# A helical minibinder against a bacterial response regulator

The starting design was a 77-residue minibinder that laid two helices against a mostly helical face of a bacterial response regulator.

Starting design: MTLEEIRKELEEAFDEASDKLNRRIYEISGAVRKNHGGVSESRVDALIDAAFDYVMALNEMADDILDVVDDMIEEAQ

Target: MISVLVANINEFYRAGVGAIISATTGMKIVGEVKDSTGAVRWCRDHHADIVLLDIGFPSMSGLDAARKISRYASETKVIILTDEHALISPYKVMSSGAAGYLYQSSDRMDLLHAIRIISRGQRYVDSDIAQQTILDTRLHAHDSNPLDKLSHQERQVMVMISQGIKVTQIADKMCLSSKTVNSYRYRIFSKLNIDGDIKLTHLALRYGLIHIDSVVPPVSADSGGHNDHIPAVSRE

Predicted complex (target, then binder):
């Protein structure tokens, strides 16, 4: 007899999954909770073999809940359910201690199959989610770098903005007026289809134009020594 | 007004105009990229590049005007 806890914000989804599991020989519903915090609390006080943990959209609280349940209730297996876009990679989900990763829209038979496999100690990832990850990995190996669209001057401006250097300082360094540096910023935003410096910094990190250890932490900017520059150049 | 005050007022005016143009062209570029009615992507890119080239040319003219004011300040000394 496999005991199942359903953790989902959607009342109709809980009722539907509850009916499917209750009608299935060898399975039973032992509880329902509305969120991931409730799931962790429930698993501390009660036992379930399987927790169906809805994440809906990517949420660190859902992965945190999976990690906590895996640590505090080692005999409980967590299955993460996601919407059709599966925005969190299977590697990250399984690293949280989850034993399964499926779509909420999964066929009834696929859900029941996954529960049985996981109750026996195996892991299960939906085949479409797994294929999406394989394709994403291959696309990165052959991907066009969107920063290839940028001119040399545009790349220089992007690097300095991503490092937190102010427009007036960039202008001085490049021997341009501040209005011209600002024109480069908007040109970059247009070419990359982004709307601000935060997203620009994210792309610069993602595609290797800068590295995290070359960025001075802007909110914790301190008055000490070399905290504001890349180790090699500005010390000269 | 002194020449230094005139320079500051002109620079502020040019900066405001440039910023307004950059924002509007960025907004227009977003709209054109969403709906370009069968015109090729390369043609859309060329249009947007030309619009930003116009702002860059205006920035250079603005800088030239400020250089004239800087020369006038130097002469008055």
């Amino acid at each position: 007899m496999i005991s199942v806890l359903v953790a989902n914000i959607n009342e109709f989804y809980r009722a539907g999954v509850g009916a499917i599991i209750s009608a299935t020989t060898g399975m039973k519903i032992v509880g329902e909770v509305k969120d991931s915090t409730g799931a962790v609390r429930w698993c501390r006080d009660h036992h379930a073999d399987i927790v169906l943990l809805d994440i809906g959209f990517p949420s660190m609280s859902g992965l945190d809940a999976a990690r906590k349940i895996s640590r505090y209730a080692s005999e409980t297996k967590v299955i993460i359910l996601t919407d059709e876009h599966a925005l969190i990679s299977p590697y990250k989900v399984m690293s949280s201690g989850a034993a399964g990763y499926l779509y909420q829209s999964s066929d009834r038979m696929d859900l029941l199959h996954a529960i049985r496999i996981i109750s026996r100690g195996q892991r299960y990832v939906d085949s479409d989610i797994a294929q999406q990850t394989i394709l994403d990995t291959r696309l990165h190996a052959h991907d066009s770098n969107p920063l290839d669209k940028l001119s040399h001057q545009e790349r220089q401006v992007m690097v300095m903005i991503s490092q937190g250097i102010k427009v007036t300082q960039i202008a001085d360094k490049m021997c341009l007026s501040s209005k011209t540096v600002n024109s480069y910023r908007y040109r970059i935003f247009s070419k990359l289809n982004i709307d601000g410096d935060i997203k620009l910094t994210h792309l610069a990190l993602r595609y290797g134009l800068i590295h995290i250890d070359s960025v001075v932490p802007p909110v914790s900017a301190d008055s000490g020594g070399h905290n504001d520059h890349i180790p090699a150049v500005s010390r000269e | 007004m002194t020449l230094e005050e005139i320079r500051k007022e002109l620079e502020e005016a040019f900066d405001e105009a440039s910023d307004k143009l950059n924002r509007r062209i960025y907004e227009i570029s977003g709209a054109v990229r969403k709906n370009h009615g069968g015109v090729s992507e390369s043609r859309v890119d060329a249009l947007i590049d030309a619009a930003f080239d116009y702002v860059m040319a205006l920035n250079e003219m603005a800088d030239d005007i400020l250089d004239v004011v800087d020369d006038m300040i130097e002469e008055a000394q």

All structures and binding outcomes here were computed, and none was measured.

On binder helix 1, D15 and S18 met target K179, and D19, N22 and S29 hydrogen-bonded to target N182, S183 and S190, respectively. R23 and Y26 lay against target Y186. On helix 2, D49 and D53 paired with target R187 and D63 with target K179, while F52, M56 and N59 covered the surface around them.

1. D49E with L66G left computed binding about the same. E49 kept the salt bridge to target R187 and added one to K191, but sat near the target's acidic E154, which may have offset the gain. G66 lost only a glancing contact with target K179. The start remained the parent sequence.

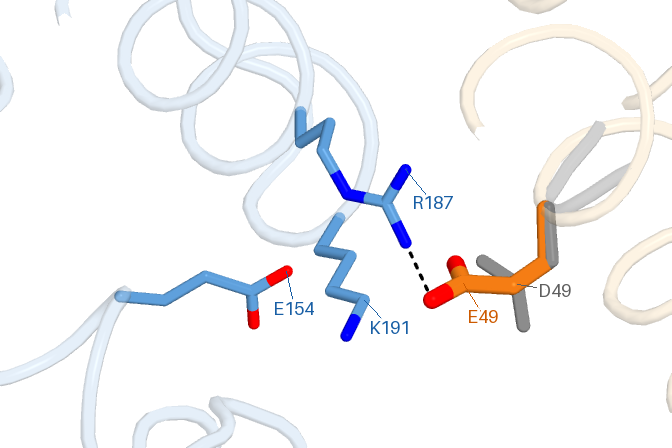
D49E beside target E154, R187 and K191, with the old side chain gray, the new one orange and target residues blue. Only one of the repeated predictions is pictured each time, with dashes for its possible hydrogen bonds; a bond that most other predictions lack is treated as absent in the text.

2. D15Y with D19N ranked far worse, and the binder could not be placed reliably. The aspartates had supplied a salt bridge to target K179 and a hydrogen bond to target N182. Removing two negative charges beside a basic surface was a plausible cause.

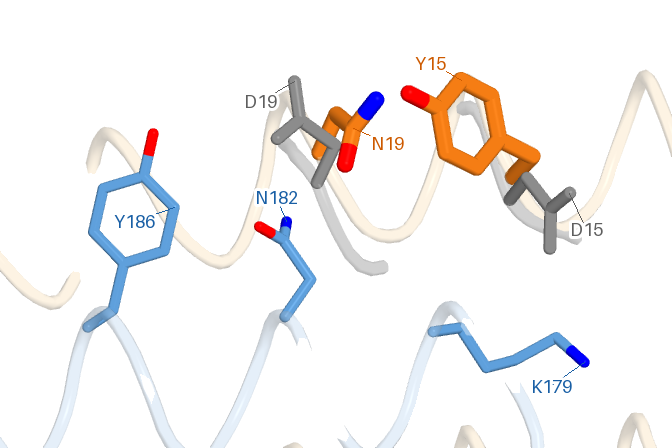
D15Y and D19N laid onto the parent's pose, with target K179, N182 and Y186.

3. R23M with N59P was predicted to weaken binding greatly, leaving no dependable pose. R23 had rested on target Y186, and N59 had hydrogen-bonded to target S183 and the K179 backbone. Proline cannot make those bonds and probably disturbed helix 2, though its effect was not isolated.

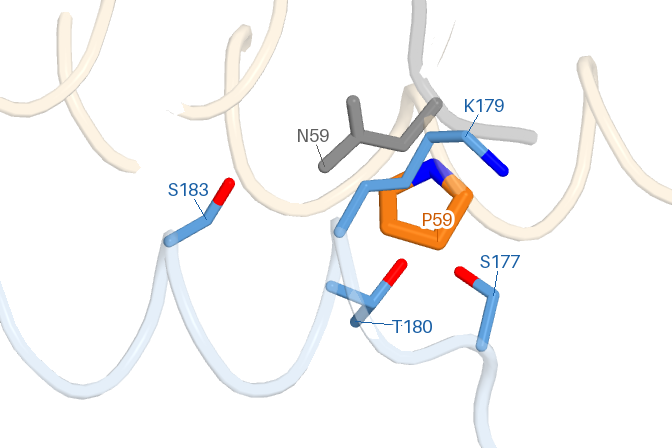
N59P laid onto the parent's pose, with target S177, K179, T180 and S183.

4. R23I with Y26W ranked better and became the parent sequence. I23 still lay against target Y186. W26 kept the tyrosine's contacts with target Y186, F189 and S190 and its hydrogen bond to the I194 backbone, while its packing moved from I194 to D195. A broader ring and an uncharged neighbour may have suited this aromatic patch, even though binder N59 lost its bond to the target K179 backbone.

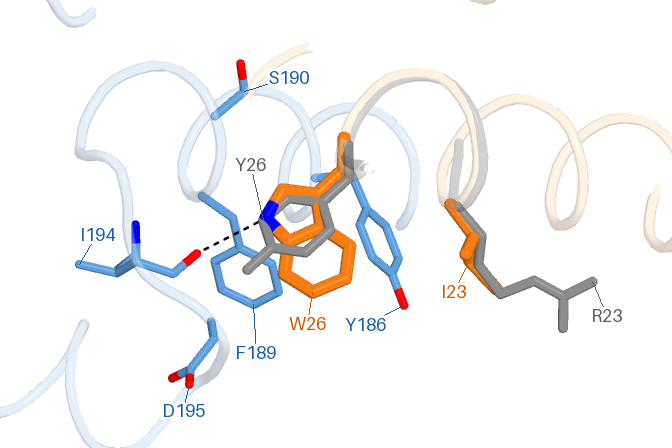
R23I and Y26W, with the old binder laid onto the new pose, beside target Y186, F189, S190, I194 and D195.

5. With M56V and E60F, the modelled interaction got weaker. M56 had nestled against target S183 and Y184, whereas the shorter valine only grazed T180, S183 and R187. F60 found a new contact on target L176, but binder D49 lost its salt bridge to target R187. The losses apparently outweighed the gains.

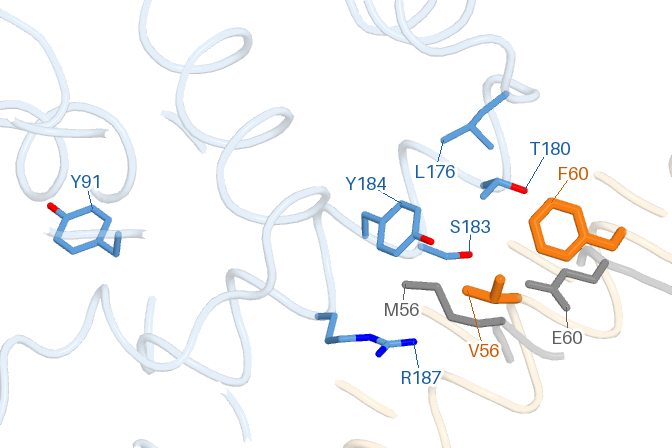
M56V and E60F among target L176, T180, S183, Y184 and R187.

6. Computed binding went down with S18A and E60L. Alanine touched target K179 as serine had, and position 60 made no lasting target contact before or after. The contacts did not explain the decline.

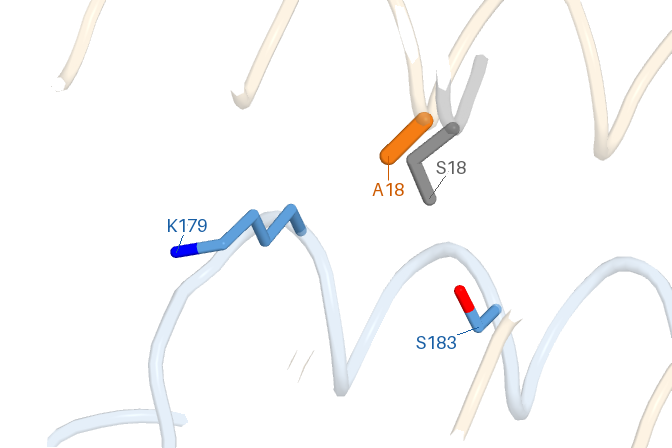
S18A beside target K179 and S183.

7. F14M with E60S also ranked worse. The F14 ring had leaned on target K179, a contact methionine did not keep, although binder N59 regained its bond to that lysine's backbone. S60 stayed clear of the target. Every design replacing E60 had fared worse, so its charge may have mattered, but each carried a second swap.

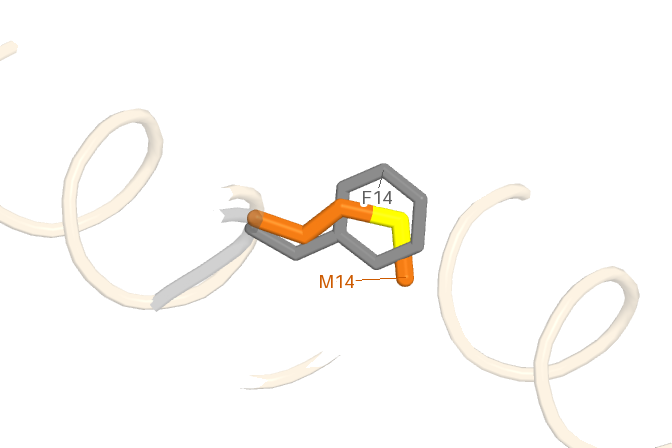
F14M, with the old binder laid onto the new pose and no target residue near enough to draw.

8. F52M with E74F ranked level with the parent sequence and was not kept. F52 had spanned target Y186, R187 and S190, while methionine held only R187. Position 74 stayed outside the interface. A flexible hydrophobic side chain seemed tolerable at 52 despite its smaller footprint.

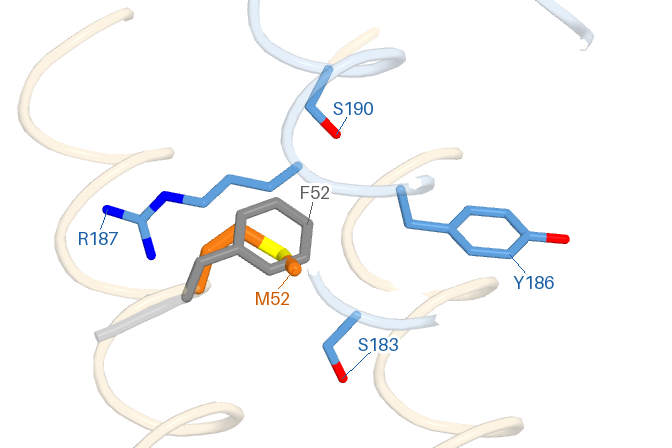
F52M beside target S183, Y186, R187 and S190.

9. D45E with F52A was predicted to bind worse. E45 turned a faint contact with target K149 into a salt bridge, while A52 retained only target R187. Methionine had kept that same partner without a net penalty, so the difference may have lain in how much space alanine left unfilled.

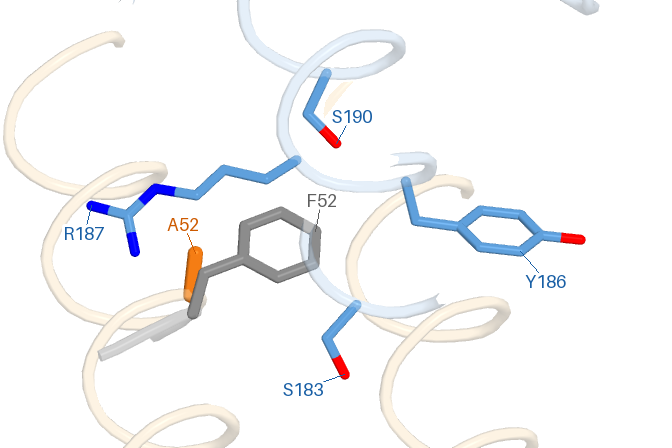
F52A beside target S183, Y186, R187 and S190.

10. N22D with D45L strengthened the modelled interaction, and both swaps were carried forward. D22 preserved the hydrogen bond to target S183 and the packing against S183 and Y186. L45 settled against target K149 and K191, probably using their hydrocarbon stems. Binder R33 gained a bond to the target K191 backbone, E41 a salt bridge to target K149, and I48 a contact with target S190. These gains apparently outweighed the loss of binder D15's salt bridge and of the S29 and F52 contacts with target S190.

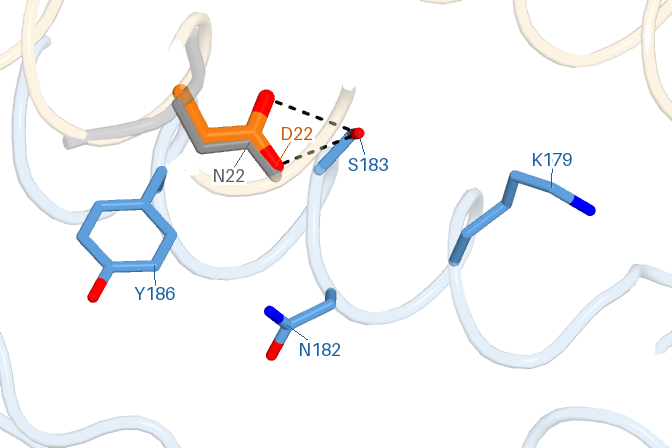
N22D, with the old binder laid onto the new pose, beside target K179, N182, S183 and Y186.

11. E27K with D49E sent computed binding sharply down. Position 27 had no stable target contact either way, and E49 kept the aspartate's salt bridges to target R187 and K191. However, binder L45 left target K149 and K191, and E41 lost its salt bridge, while the older D15, S29 and F52 contacts returned. D49E had been tolerated in the first design, so either the extra length fitted poorly beside L45 or the charge reversal at 27 may have been responsible.

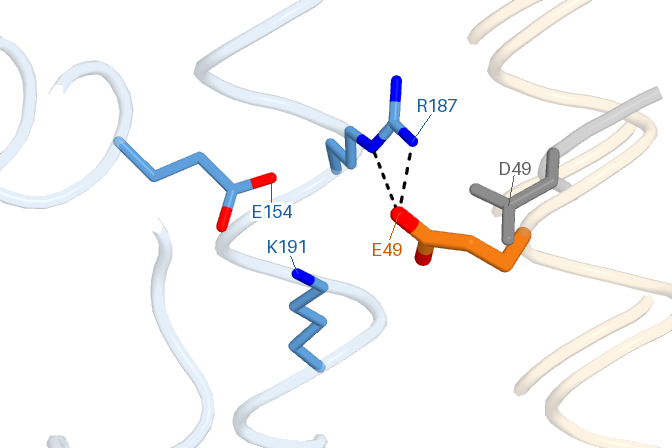
D49E beside target E154, R187 and K191.

12. D22N with M61A was predicted to strengthen binding and gave the new parent sequence. The restored asparagine met target S183 and Y186 just as aspartate had, and neither residue at 61 engaged the target steadily. Binder N59 gained a hydrogen bond to target T180, perhaps through a small adjustment of the helices. The reversion suggested that the tenth design's gain had not required D22.

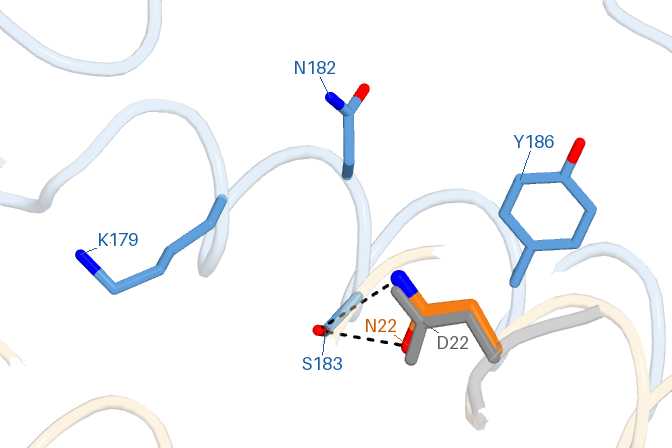
D22N, with the old binder laid onto the new pose, beside target K179, N182, S183 and Y186.

13. D49W with N59E ranked far worse and yielded no trustworthy placement. D49 had touched target R138 and bridged R187 and K191, and N59 had hydrogen-bonded to target T180 and S183. Tryptophan offers no negative charge and glutamate lacks an amide donor, so both polar sites were probably disrupted.

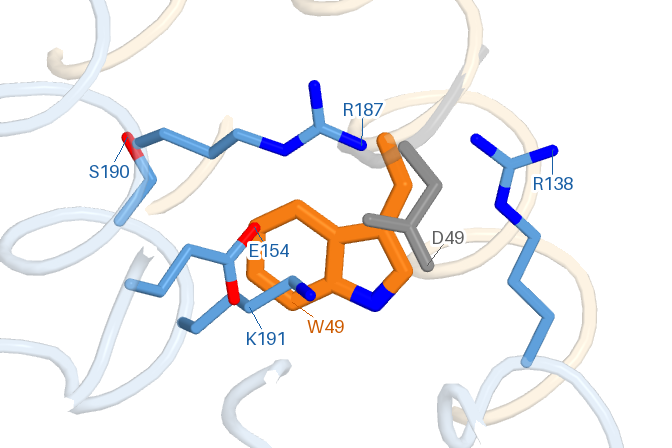
D49W laid onto the parent's pose, with target R138, E154, R187, S190 and K191.

14. With I25P and N59K, the modelled interaction became much weaker. The binder shifted, bringing P25 against target K149 and K191, where I25 had only skimmed S190. K59 merely brushed target S183, and binder S18 and N22 lost their hydrogen bonds to that serine. New bonds to target R187 and S190 did not compensate. A proline in helix 1, a long cation near target K179, or both could have displaced the binder.

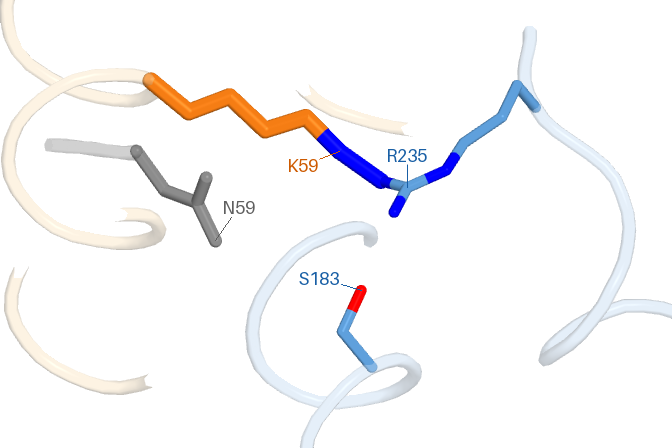
N59K, with the old binder laid onto the new pose, beside target S183 and R235.

15. F52V with D63T was predicted to bind far worse, with no convincing pose. F52 had covered target Y186 and R187, and D63 had hydrogen-bonded to target S177 and paired with K179. Losing bulk at one site and charge at the other probably undermined helix 2's grip.

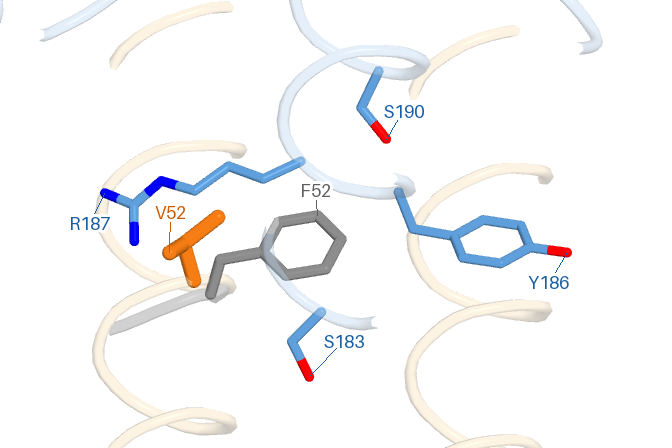
F52V laid onto the parent's pose, with target S183, Y186, R187 and S190.

16. R33E with I48M lowered computed binding greatly. E33 still touched target N193 but lost arginine's hydrogen bonds to the target backbone at S190 and K191. M48 only grazed target S190, where isoleucine had rested on both S190 and K191. These losses seemed to matter more than polar contacts gained elsewhere or the removal of a positive charge near target K149.

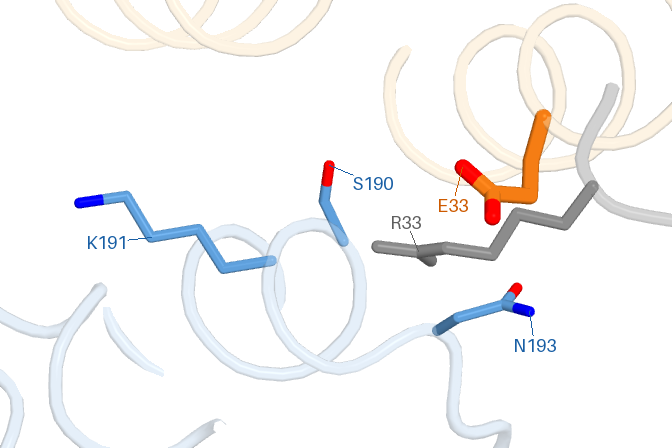
R33E beside target S190, K191 and N193.

The best design was the twelfth, which carried R23I, Y26W, D45L and M61A. It ranked far better than the start, and its interface was predicted with confidence.

Final design: MTLEEIRKELEEAFDEASDKLNIRIWEISGAVRKNHGGVSESRVLALIDAAFDYVMALNEAADDILDVVDDMIEEAQ

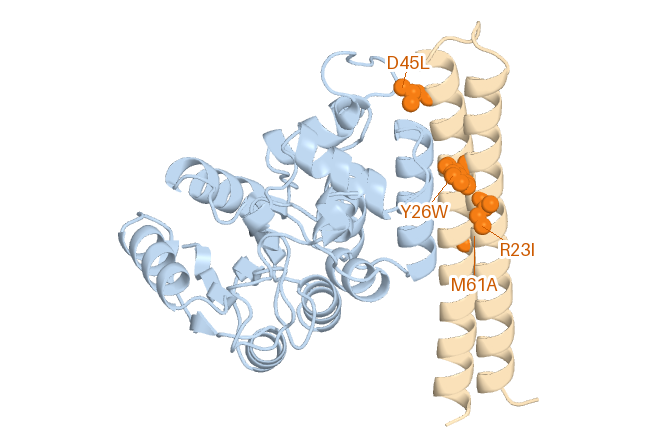
The final complex, with the target pale blue, the binder pale orange and the side chains changed by R23I, Y26W, D45L and M61A as orange spheres.

Because swaps came in pairs, preferences at single positions remained inferences. The predictions favored hydrophobic cover at two sites: binder I23 and W26 around target Y186 and F189, and binder L45 and I48 around target K149, S190 and K191. They also favored a substantial nonpolar side chain at binder position 52, either phenylalanine or methionine, and the reach of methionine at 56.

Around these, the favored polar contacts came from binder acids E41, D49, D53 and D63 facing target lysines and arginines, S18, N22 and N59 bonding to target S183, and R33 reaching the target backbone. Designs ranked worse when they put proline in either helix, made position 52 or 56 small, replaced F14, S18, R33, N59 or E60, or removed acids facing the target's basic surface.